The target was a helix-turn-helix domain-containing protein from Achromobacter, and the sequence used may represent just one domain of it. Its binding site was made mostly of loops, with a few helical positions, and spanned the N-terminal segment, the middle of the chain and the C-terminal tail.

Target sequence: MNAAKRYPRIEPLIKWLKVTPVAEARAQCLAQHTTWEYLRQIAYGYKLVGPRRGVAIERATGVPRRELRPHDYWLAWPDLPEPSDQEHTGEAELKRFP

The starting design was an 80-residue minibinder with three helices: SESEESLKKGLRLIRKHVYYAIKYLKKFDLSKEQKKEYVNYFKEIINTNLKPYLAKVTPEFRKIILKEKKEGFKAMEKHI

This is the structural model for those sequences.
Amino acid sequence: MNAAKRYPRIEPLIKWLKVTPVAEARAQCLAQHTTWEYLRQIAYGYKLVGPRRGVAIERATGVPRRELRPHDYWLAWPDLPEPSDQEHTGEAELKRFP
Amino acid sequence: SESEESLKKGLRLIRKHVYYAIKYLKKFDLSKEQKKEYVNYFKEIINTNLKPYLAKVTPEFRKIILKEKKEGFKAMEKHI
């Protein structure tokens, strides 16, 4: 099977990890009650960022939550505006579950 | 009425979230463990976002919403 099975990579988070010294990155993650190791797993697609961890990662790194989950951020965080090109015309008028 | 409107919004919310969850389960090349993680996060998201509507509906409408939620969860699980 494909050895590269993963969620999409989060390029702005990978960039932050590459430019931020490891000791600083560990300290910023710890201050937000997460870890540098977990952040790397999310960045490279081995773990999915959850709703609560997304807020922590935004605070630690400055990467906006919408960039952490670009395909579904508005569902995870209803306070964020839905993309206009994601109009769901017919979703409620289509069959219940695809 | 407020209860009827909240029923419609609750059902729409479930269907919308399940639609996108299944769409991305099909789109991304994920392991079975990653698909389980994805579905579990969507269940948490649905439960959280449904709370305001569940608070506003009659007990009869609440049962309808909770049944739809259960069926939506099963639908996502079929794509693991």

Every complex described here was modelled, and every binding outcome was a prediction drawn from those models, with nothing measured.

At the start, binder helix 1 lay against target W74, L75 and F97, and the following loop met target K5, Y7 and H71. Helix 2 ran from target Y7 past L48 and P51 to L75, while helix 3 touched target R96 and F97. A script chose the swaps, and each candidate was compared with its parent, the best design up to that point.

The first candidate carried Y41->K and H79->W, and was expected to be a weaker binder. On binder helix 2, Y41 had rested on target L48, G50 and P51, whereas lysine no longer covered the proline. Binder H79 had only grazed target P98, and tryptophan found no lasting partner. Binder I22 also left target P98. Thinner packing may have been the cost, and neither swap was kept.

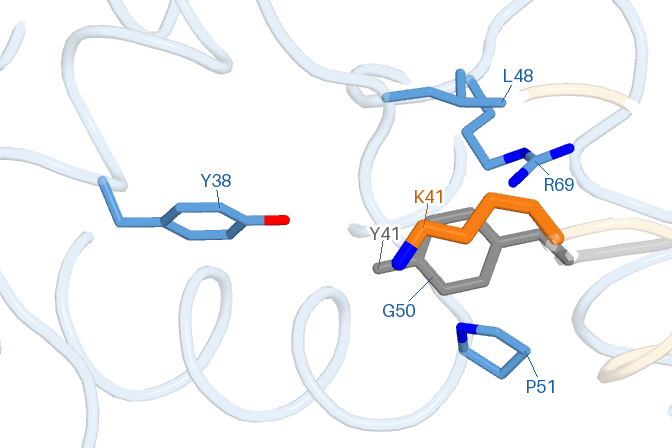
Y41->K near target L48, G50 and P51, with the old side chain in gray, the new one in orange and target residues in blue. Dashes in these pictures mark polar contacts in a single prediction; a bond that most other predictions lack is treated as absent in the text.

R15->S with I45->Y made binding far less likely, by the model. Binder R15, on helix 1, had sat near the similarly charged target R96, and binder I45, on helix 2, had nestled against target P51 and A76. The candidate could not be placed reliably, so its contacts were unknown. Tyrosine may have been too bulky for that small nonpolar patch.

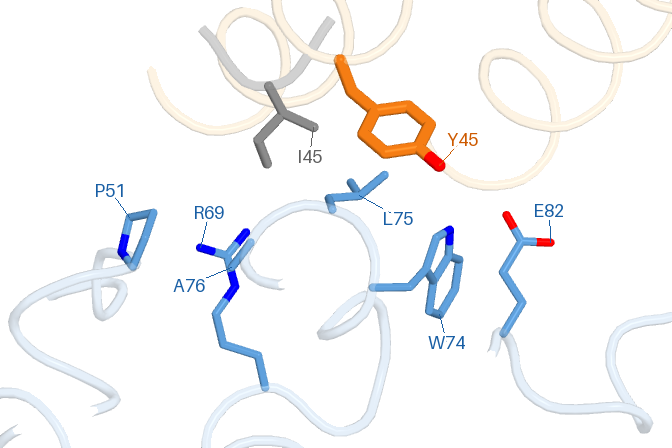
I45->Y beside target P51, L75 and A76.

Pairing R15->L with F42->I was predicted to diminish binding. Leucine removed the positive charge near target R96 and settled against target L94 and F97. On helix 2, however, binder F42 had pressed on target D72 and L75, and isoleucine merely brushed target R69. Binder Y24 also lost its hydrogen bond to the backbone of target H71. The shorter, branched residue at 42 plausibly cost more than the leucine offered.

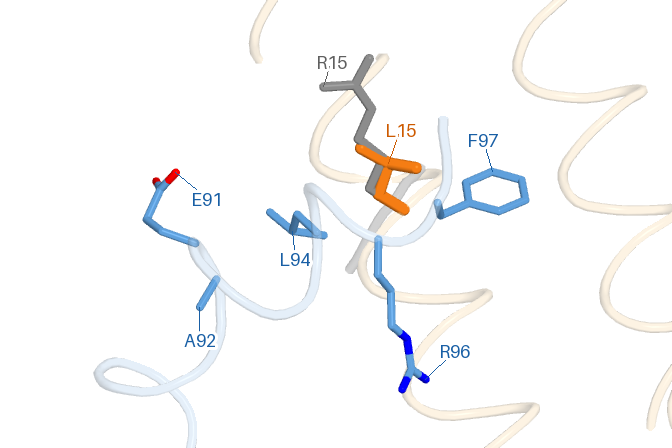
R15->L among target L94, R96 and F97.

The candidate with Y20->F and K27->F, both on helix 1, was inferior by the score. Binder F20 retained the tyrosine's packing against target W74 and L75 and added target Q86 and T89. Position 27 gave up a faint contact with target H71. Elsewhere, binder Y19 gained a hydrogen bond to target E93, while binder K16 slipped off target L75. These mixed changes did not explain the decline.

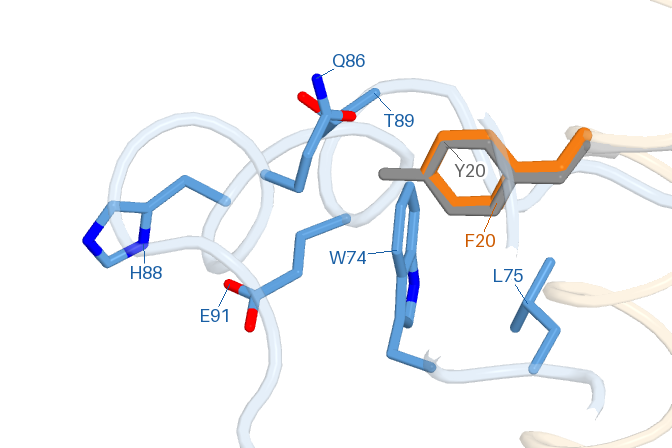
Y20->F with target W74, L75, Q86 and T89.

With L30->D and E68->Q, the design was expected to be a much weaker binder. L30, in the binder's loop, had leaned on target Y7, and binder E68, on helix 3, had formed a salt bridge with target R96 while touching target F97. No dependable complex emerged. A carboxylate is a poor substitute for leucine against an aromatic ring, though the effects of the two swaps could not be separated.

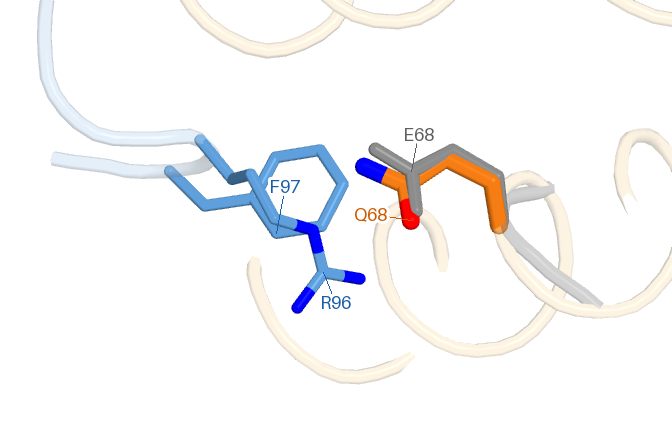
E68->Q near target R96 and F97, with the candidate laid onto the parent's pose.

E37->W and N49->L together were predicted to diminish binding sharply. Both removed polar groups from helix 2. Binder E37 had hydrogen-bonded to target Y7 and the backbone of target L48, and binder N49 to the backbone of target L75. The model found no convincing arrangement, perhaps because the hydrophobic replacements left those polar partners unsatisfied.

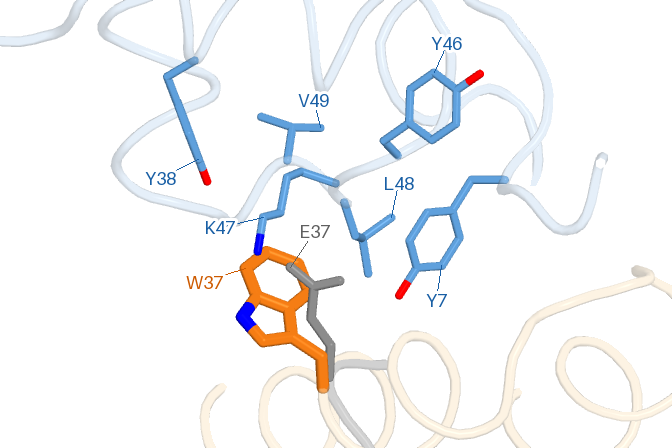
E37->W overlaid on the parent's pose, beside target Y7, K47 and L48.

Q34->N combined with N49->Q was predicted to boost binding. Early in helix 2, binder N34 kept the glutamine's packing and main-chain hydrogen bond with target Y7, and added a hydrogen bond to the backbone of target K5. Farther along, binder Q49 preserved the bond to the backbone of target L75 and also reached target P78. Binder H17 gained a bond to that same leucine's backbone. Keeping the amides while adjusting their reach seemed to suit the site, although neither swap was tested alone. This candidate became the parent.

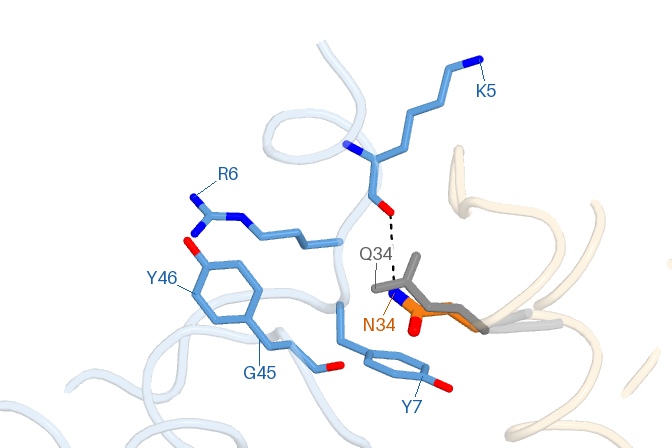
Q34->N next to target K5, R6 and Y7.

Adding V18->Y and D29->W gave a candidate far inferior by the score. On helix 1, tyrosine kept the valine's contact with target F97 and extended to target P98. In the loop, tryptophan lay against target K5, as aspartate had. The losses appeared elsewhere: binder H17 and E37 gave up their hydrogen bonds to the backbones of target L75 and L48, respectively. The larger rings may have nudged the helices away from those partners, and both swaps were discarded.

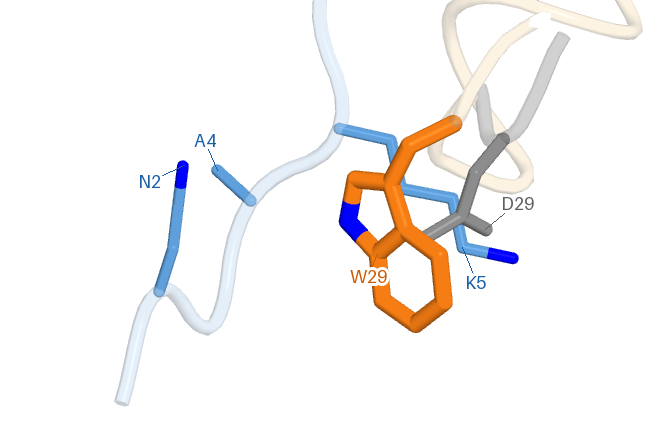
D29->W alongside target N2, A4 and K5.

A candidate bearing K16->L and E44->D was much less likely to bind, by the model. Binder K16, on helix 1, had touched target L75 and L94 and paired with target E82, while binder E44, on helix 2, had paired with target R52. Its placement was too uncertain to read contacts from. Leucine lacks the charge and aspartate has less reach, so either salt bridge could have suffered.

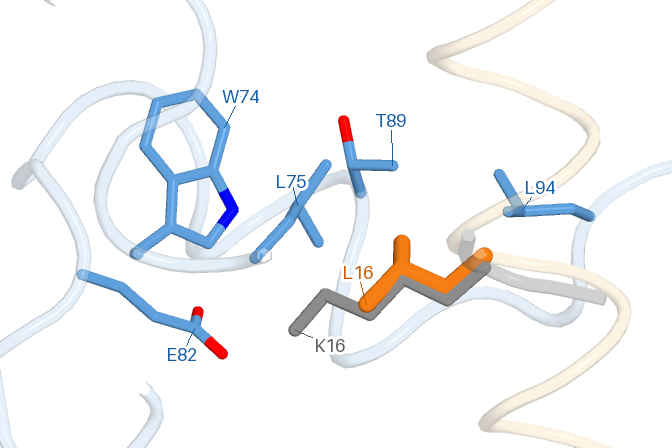
K16->L near target L75, E82 and L94.

The swaps E37->L and G72->I were expected to yield a far weaker binder. Leucine could not supply the glutamate's hydrogen bonds to target Y7 and the backbone of target L48. On helix 3, isoleucine added bulk where glycine had just skimmed target F97. With no trustworthy pose to inspect, lost polar bonds and crowding both remained possible causes.

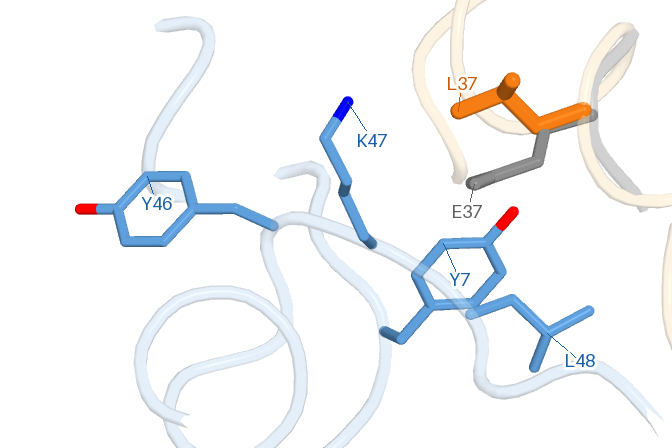
E37->L placed on the parent's pose, with target Y7, Y46, K47 and L48.

By the score, E37->M with I45->K was greatly inferior to the parent. Methionine offered length but no carboxylate for target Y7 or the backbone of target L48. Lysine brought a charge to the spot where isoleucine had covered target P51 and A76. Either mismatch might have been enough, and the model did not settle on a binding mode that could distinguish them.

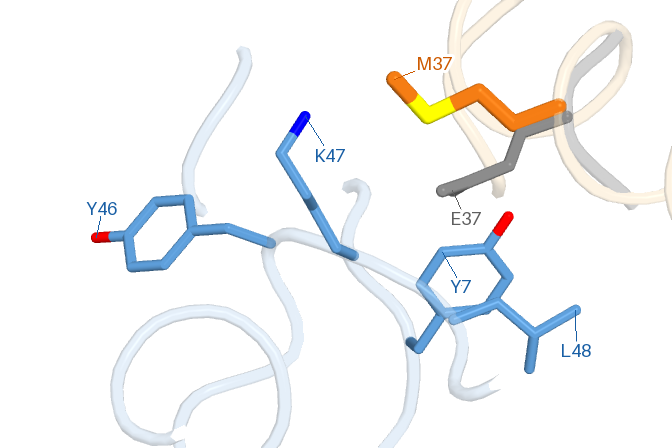
E37->M superimposed on the parent's pose, near target Y7 and L48.

A large drop in binding was predicted for R15->Y with Y38->I. Binder Y15 stayed against target R96 without the arginine's like charge, and also met target F97. On helix 2, binder Y38 had lain on target L48 and hydrogen-bonded to target D72; isoleucine did neither and touched target Y7 instead. The loss at 38 looked the likelier cause, despite a new bond from binder Y41 to the backbone of target L48.

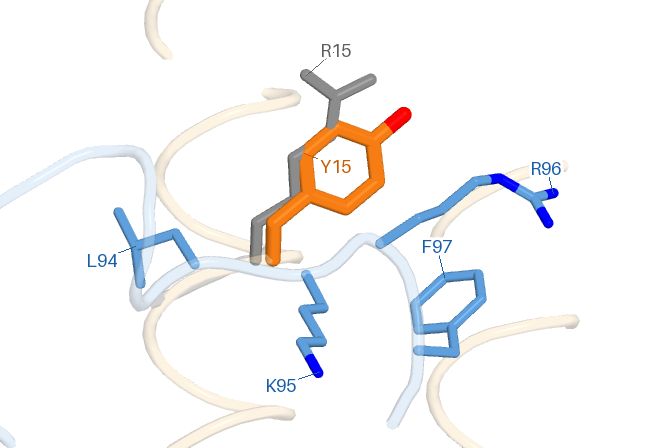
R15->Y beside target K95, R96 and F97.

The neighboring helix 1 swaps K16->Y and H17->W left the design far less likely to bind, by the model. Both original residues had contacted target L75, with the histidine bonding to its backbone and the lysine also bridging to target E82. No credible pose was obtained. Large aromatics may have crowded this part of the site, in addition to removing the lysine's charge.

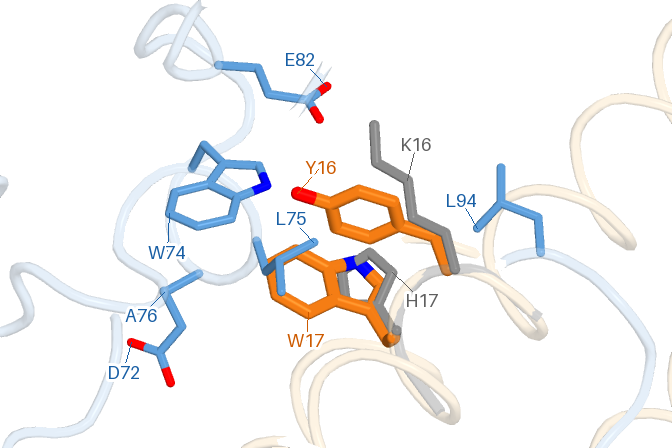
K16->Y and H17->W laid onto the parent's pose, around target W74, L75 and E82.

R12->Q plus K27->S was expected to make a weaker binder. These helix 1 positions sat at the margin of the interface. Glutamine brushed target L94 much as arginine had, and serine lost the lysine's glancing contact with target H71. The contacts offered no clear reason for the result, though reduced positive charge or helix stability might have contributed.

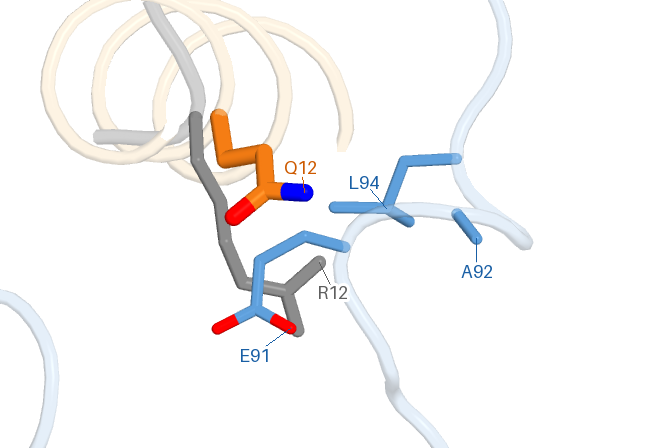
R12->Q near target E91, A92 and L94.

Combining R15->Y with Y20->L was predicted to diminish binding severely. In the parent, binder R15 lay against target R96, while binder Y20 covered target W74 and L75 and hydrogen-bonded to target Q86. The candidate had no well-defined position on the target. Leucine lacks both the ring and the hydroxyl, and the milder setback with phenylalanine was consistent with the ring mattering, although the accompanying swaps differed.

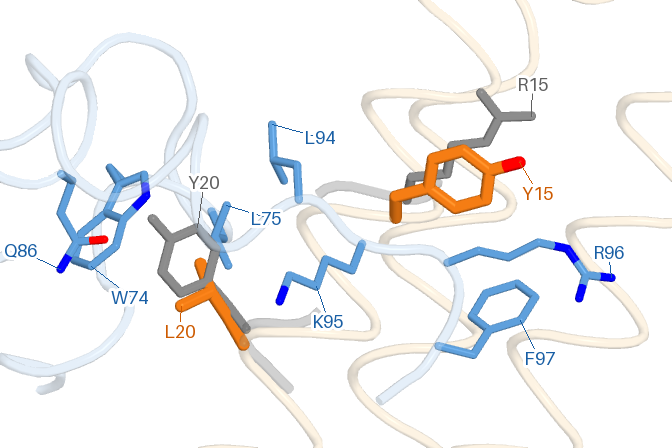
Y20->L and R15->Y with target W74, L75, Q86, R96 and F97.

K23->A and E68->P produced a candidate that was markedly inferior by the score. Binder position 23 had no stable target contact before or after. Proline at 68 lost the glutamate's salt bridge to target R96 and its packing with target R96 and F97. The binder also shifted, breaking the bond from its H17 to the backbone of target L75 and moving its F42 off target D72. Proline lacks the backbone NH that helices rely on, so it probably distorted helix 3.

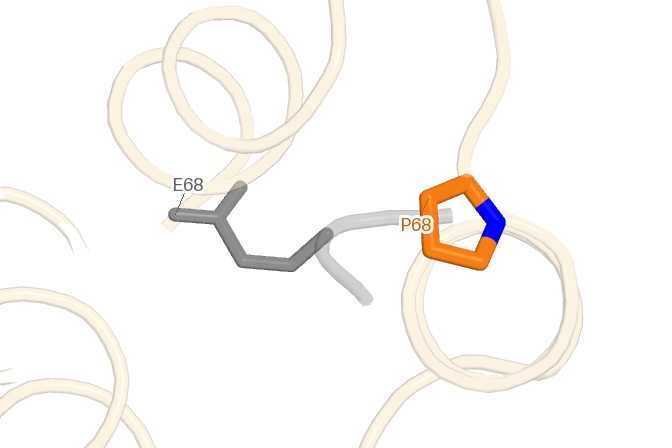
E68->P, with the parent binder laid onto the new pose and no target residue close enough to draw.

With R15->Y and F42->M, the design was expected to be a stronger binder. Tyrosine again lay against target R96 and F97, replacing a like-charge pairing with a ring suited to both neighbors. Methionine lost the phenylalanine's contact with target D72 but held target L75, which isoleucine had failed to do. The salt bridge between binder E44 and target R52 disappeared, suggesting it was dispensable. Neither swap could take sole credit, but the result pointed to Y38->I and Y20->L as the liabilities in the earlier pairings with R15->Y. Both swaps passed into the new parent.

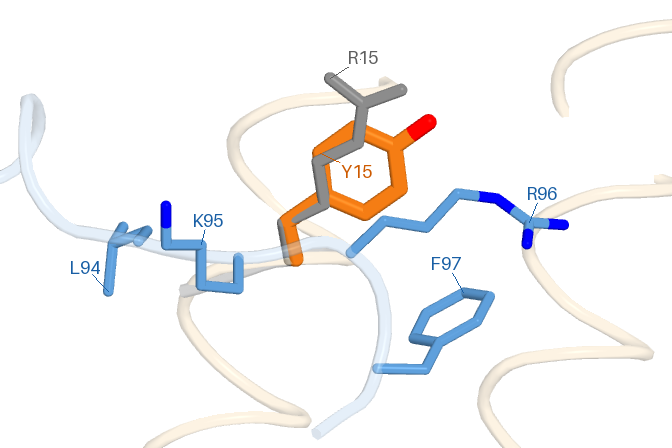
R15->Y among target L94, K95, R96 and F97.

E33->A with E37->N left predicted binding essentially unchanged. Binder position 33 made no lasting target contact in either form. Asparagine at 37 kept the hydrogen bond to target Y7, but lost the packing against it and the bond to the backbone of target L48, which binder Y41 picked up. A polar residue therefore seemed tolerable where hydrophobic ones had accompanied steep declines. The parent was retained.

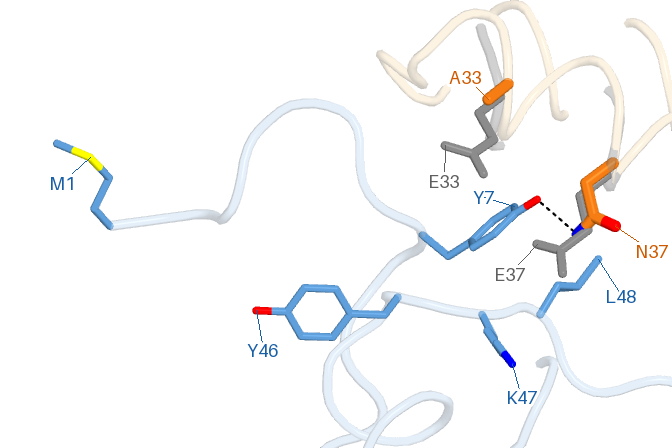
E37->N and E33->A near target M1, Y7, K47 and L48.

The candidate carrying Y41->N and E68->R was more likely to bind, by the model. Binder N41 stayed on target L48, gave up target G50 and P51, and formed a hydrogen bond with target R69. At 68, arginine exchanged the salt bridge to target R96 for hydrogen bonds to the backbones of target E93 and K95, and lay along target L94 and F97. Binder Y15 moved off target R96 and gained target T89 and A92. Arginine's long stem and hydrogen-bond donors may have suited the tail's exposed backbone, though its share of the gain was not isolated. Both swaps were kept.

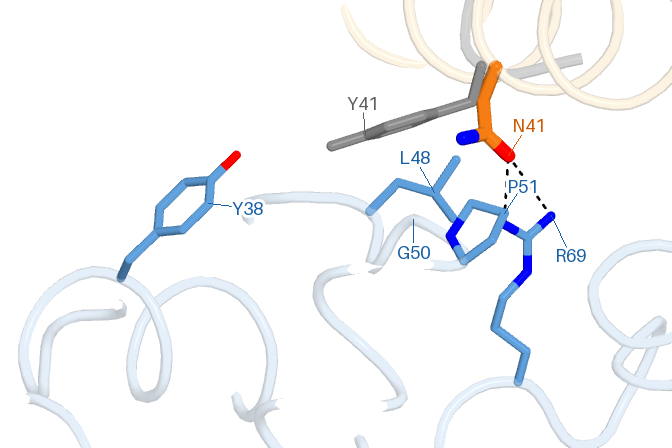
Y41->N beside target L48, G50, P51 and R69.

That candidate was the best overall, carrying R15->Y, Q34->N, Y41->N, F42->M, N49->Q and E68->R. It was expected to be a far stronger binder than the starting design, and its interface was modelled with confidence.

Final sequence: SESEESLKKGLRLIYKHVYYAIKYLKKFDLSKENKKEYVNNMKEIINTQLKPYLAKVTPEFRKIILKRKKEGFKAMEKHI

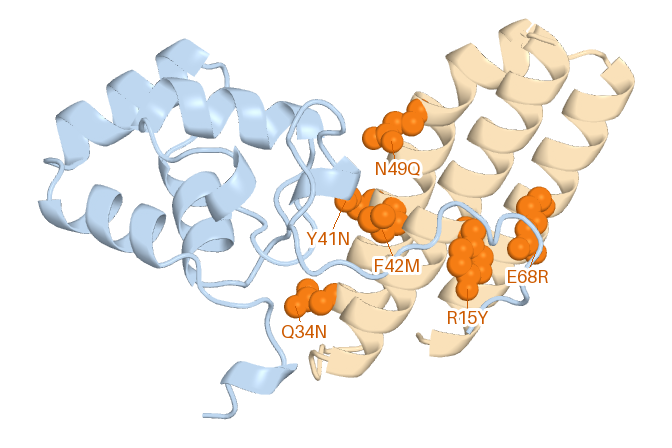
The whole final complex, with the target in pale blue, the binder in pale orange and the side chains changed from the start as orange spheres.

Because swaps always came in pairs, the preferences at single positions remained inferences. Along binder helix 2, the predictions favored polar groups of suitable reach: asparagine at 34 for the backbone of target K5, glutamate or asparagine at 37 for target Y7, tyrosine at 38 for target D72, asparagine at 41 for target R69, and glutamine at 49 for the backbone of target L75. Between these they favored nonpolar packing, with binder M42 on target L75 and binder I45 on target P51 and A76.

On helix 1, the favored set was lysine at 16 for target E82, histidine at 17 for the backbone of target L75, and tyrosine at 20 over target W74 and L75. The target's tail, especially its F97, was best served by binder Y15 and R68, supported by the nonpolar binder residues I14, V18 and A75.

The predictions argued against hydrophobic replacements at binder positions 16 and 37, isoleucine at 38 or 42, leucine at 20, and bulk or charge at 45. They also counted against an acid at 30, proline within helix 3, and large rings at 17, 18 or 29. On the whole, they favored a binder that preserved its hydrogen bonds to the target's backbone while keeping target Y7, L75 and F97 covered.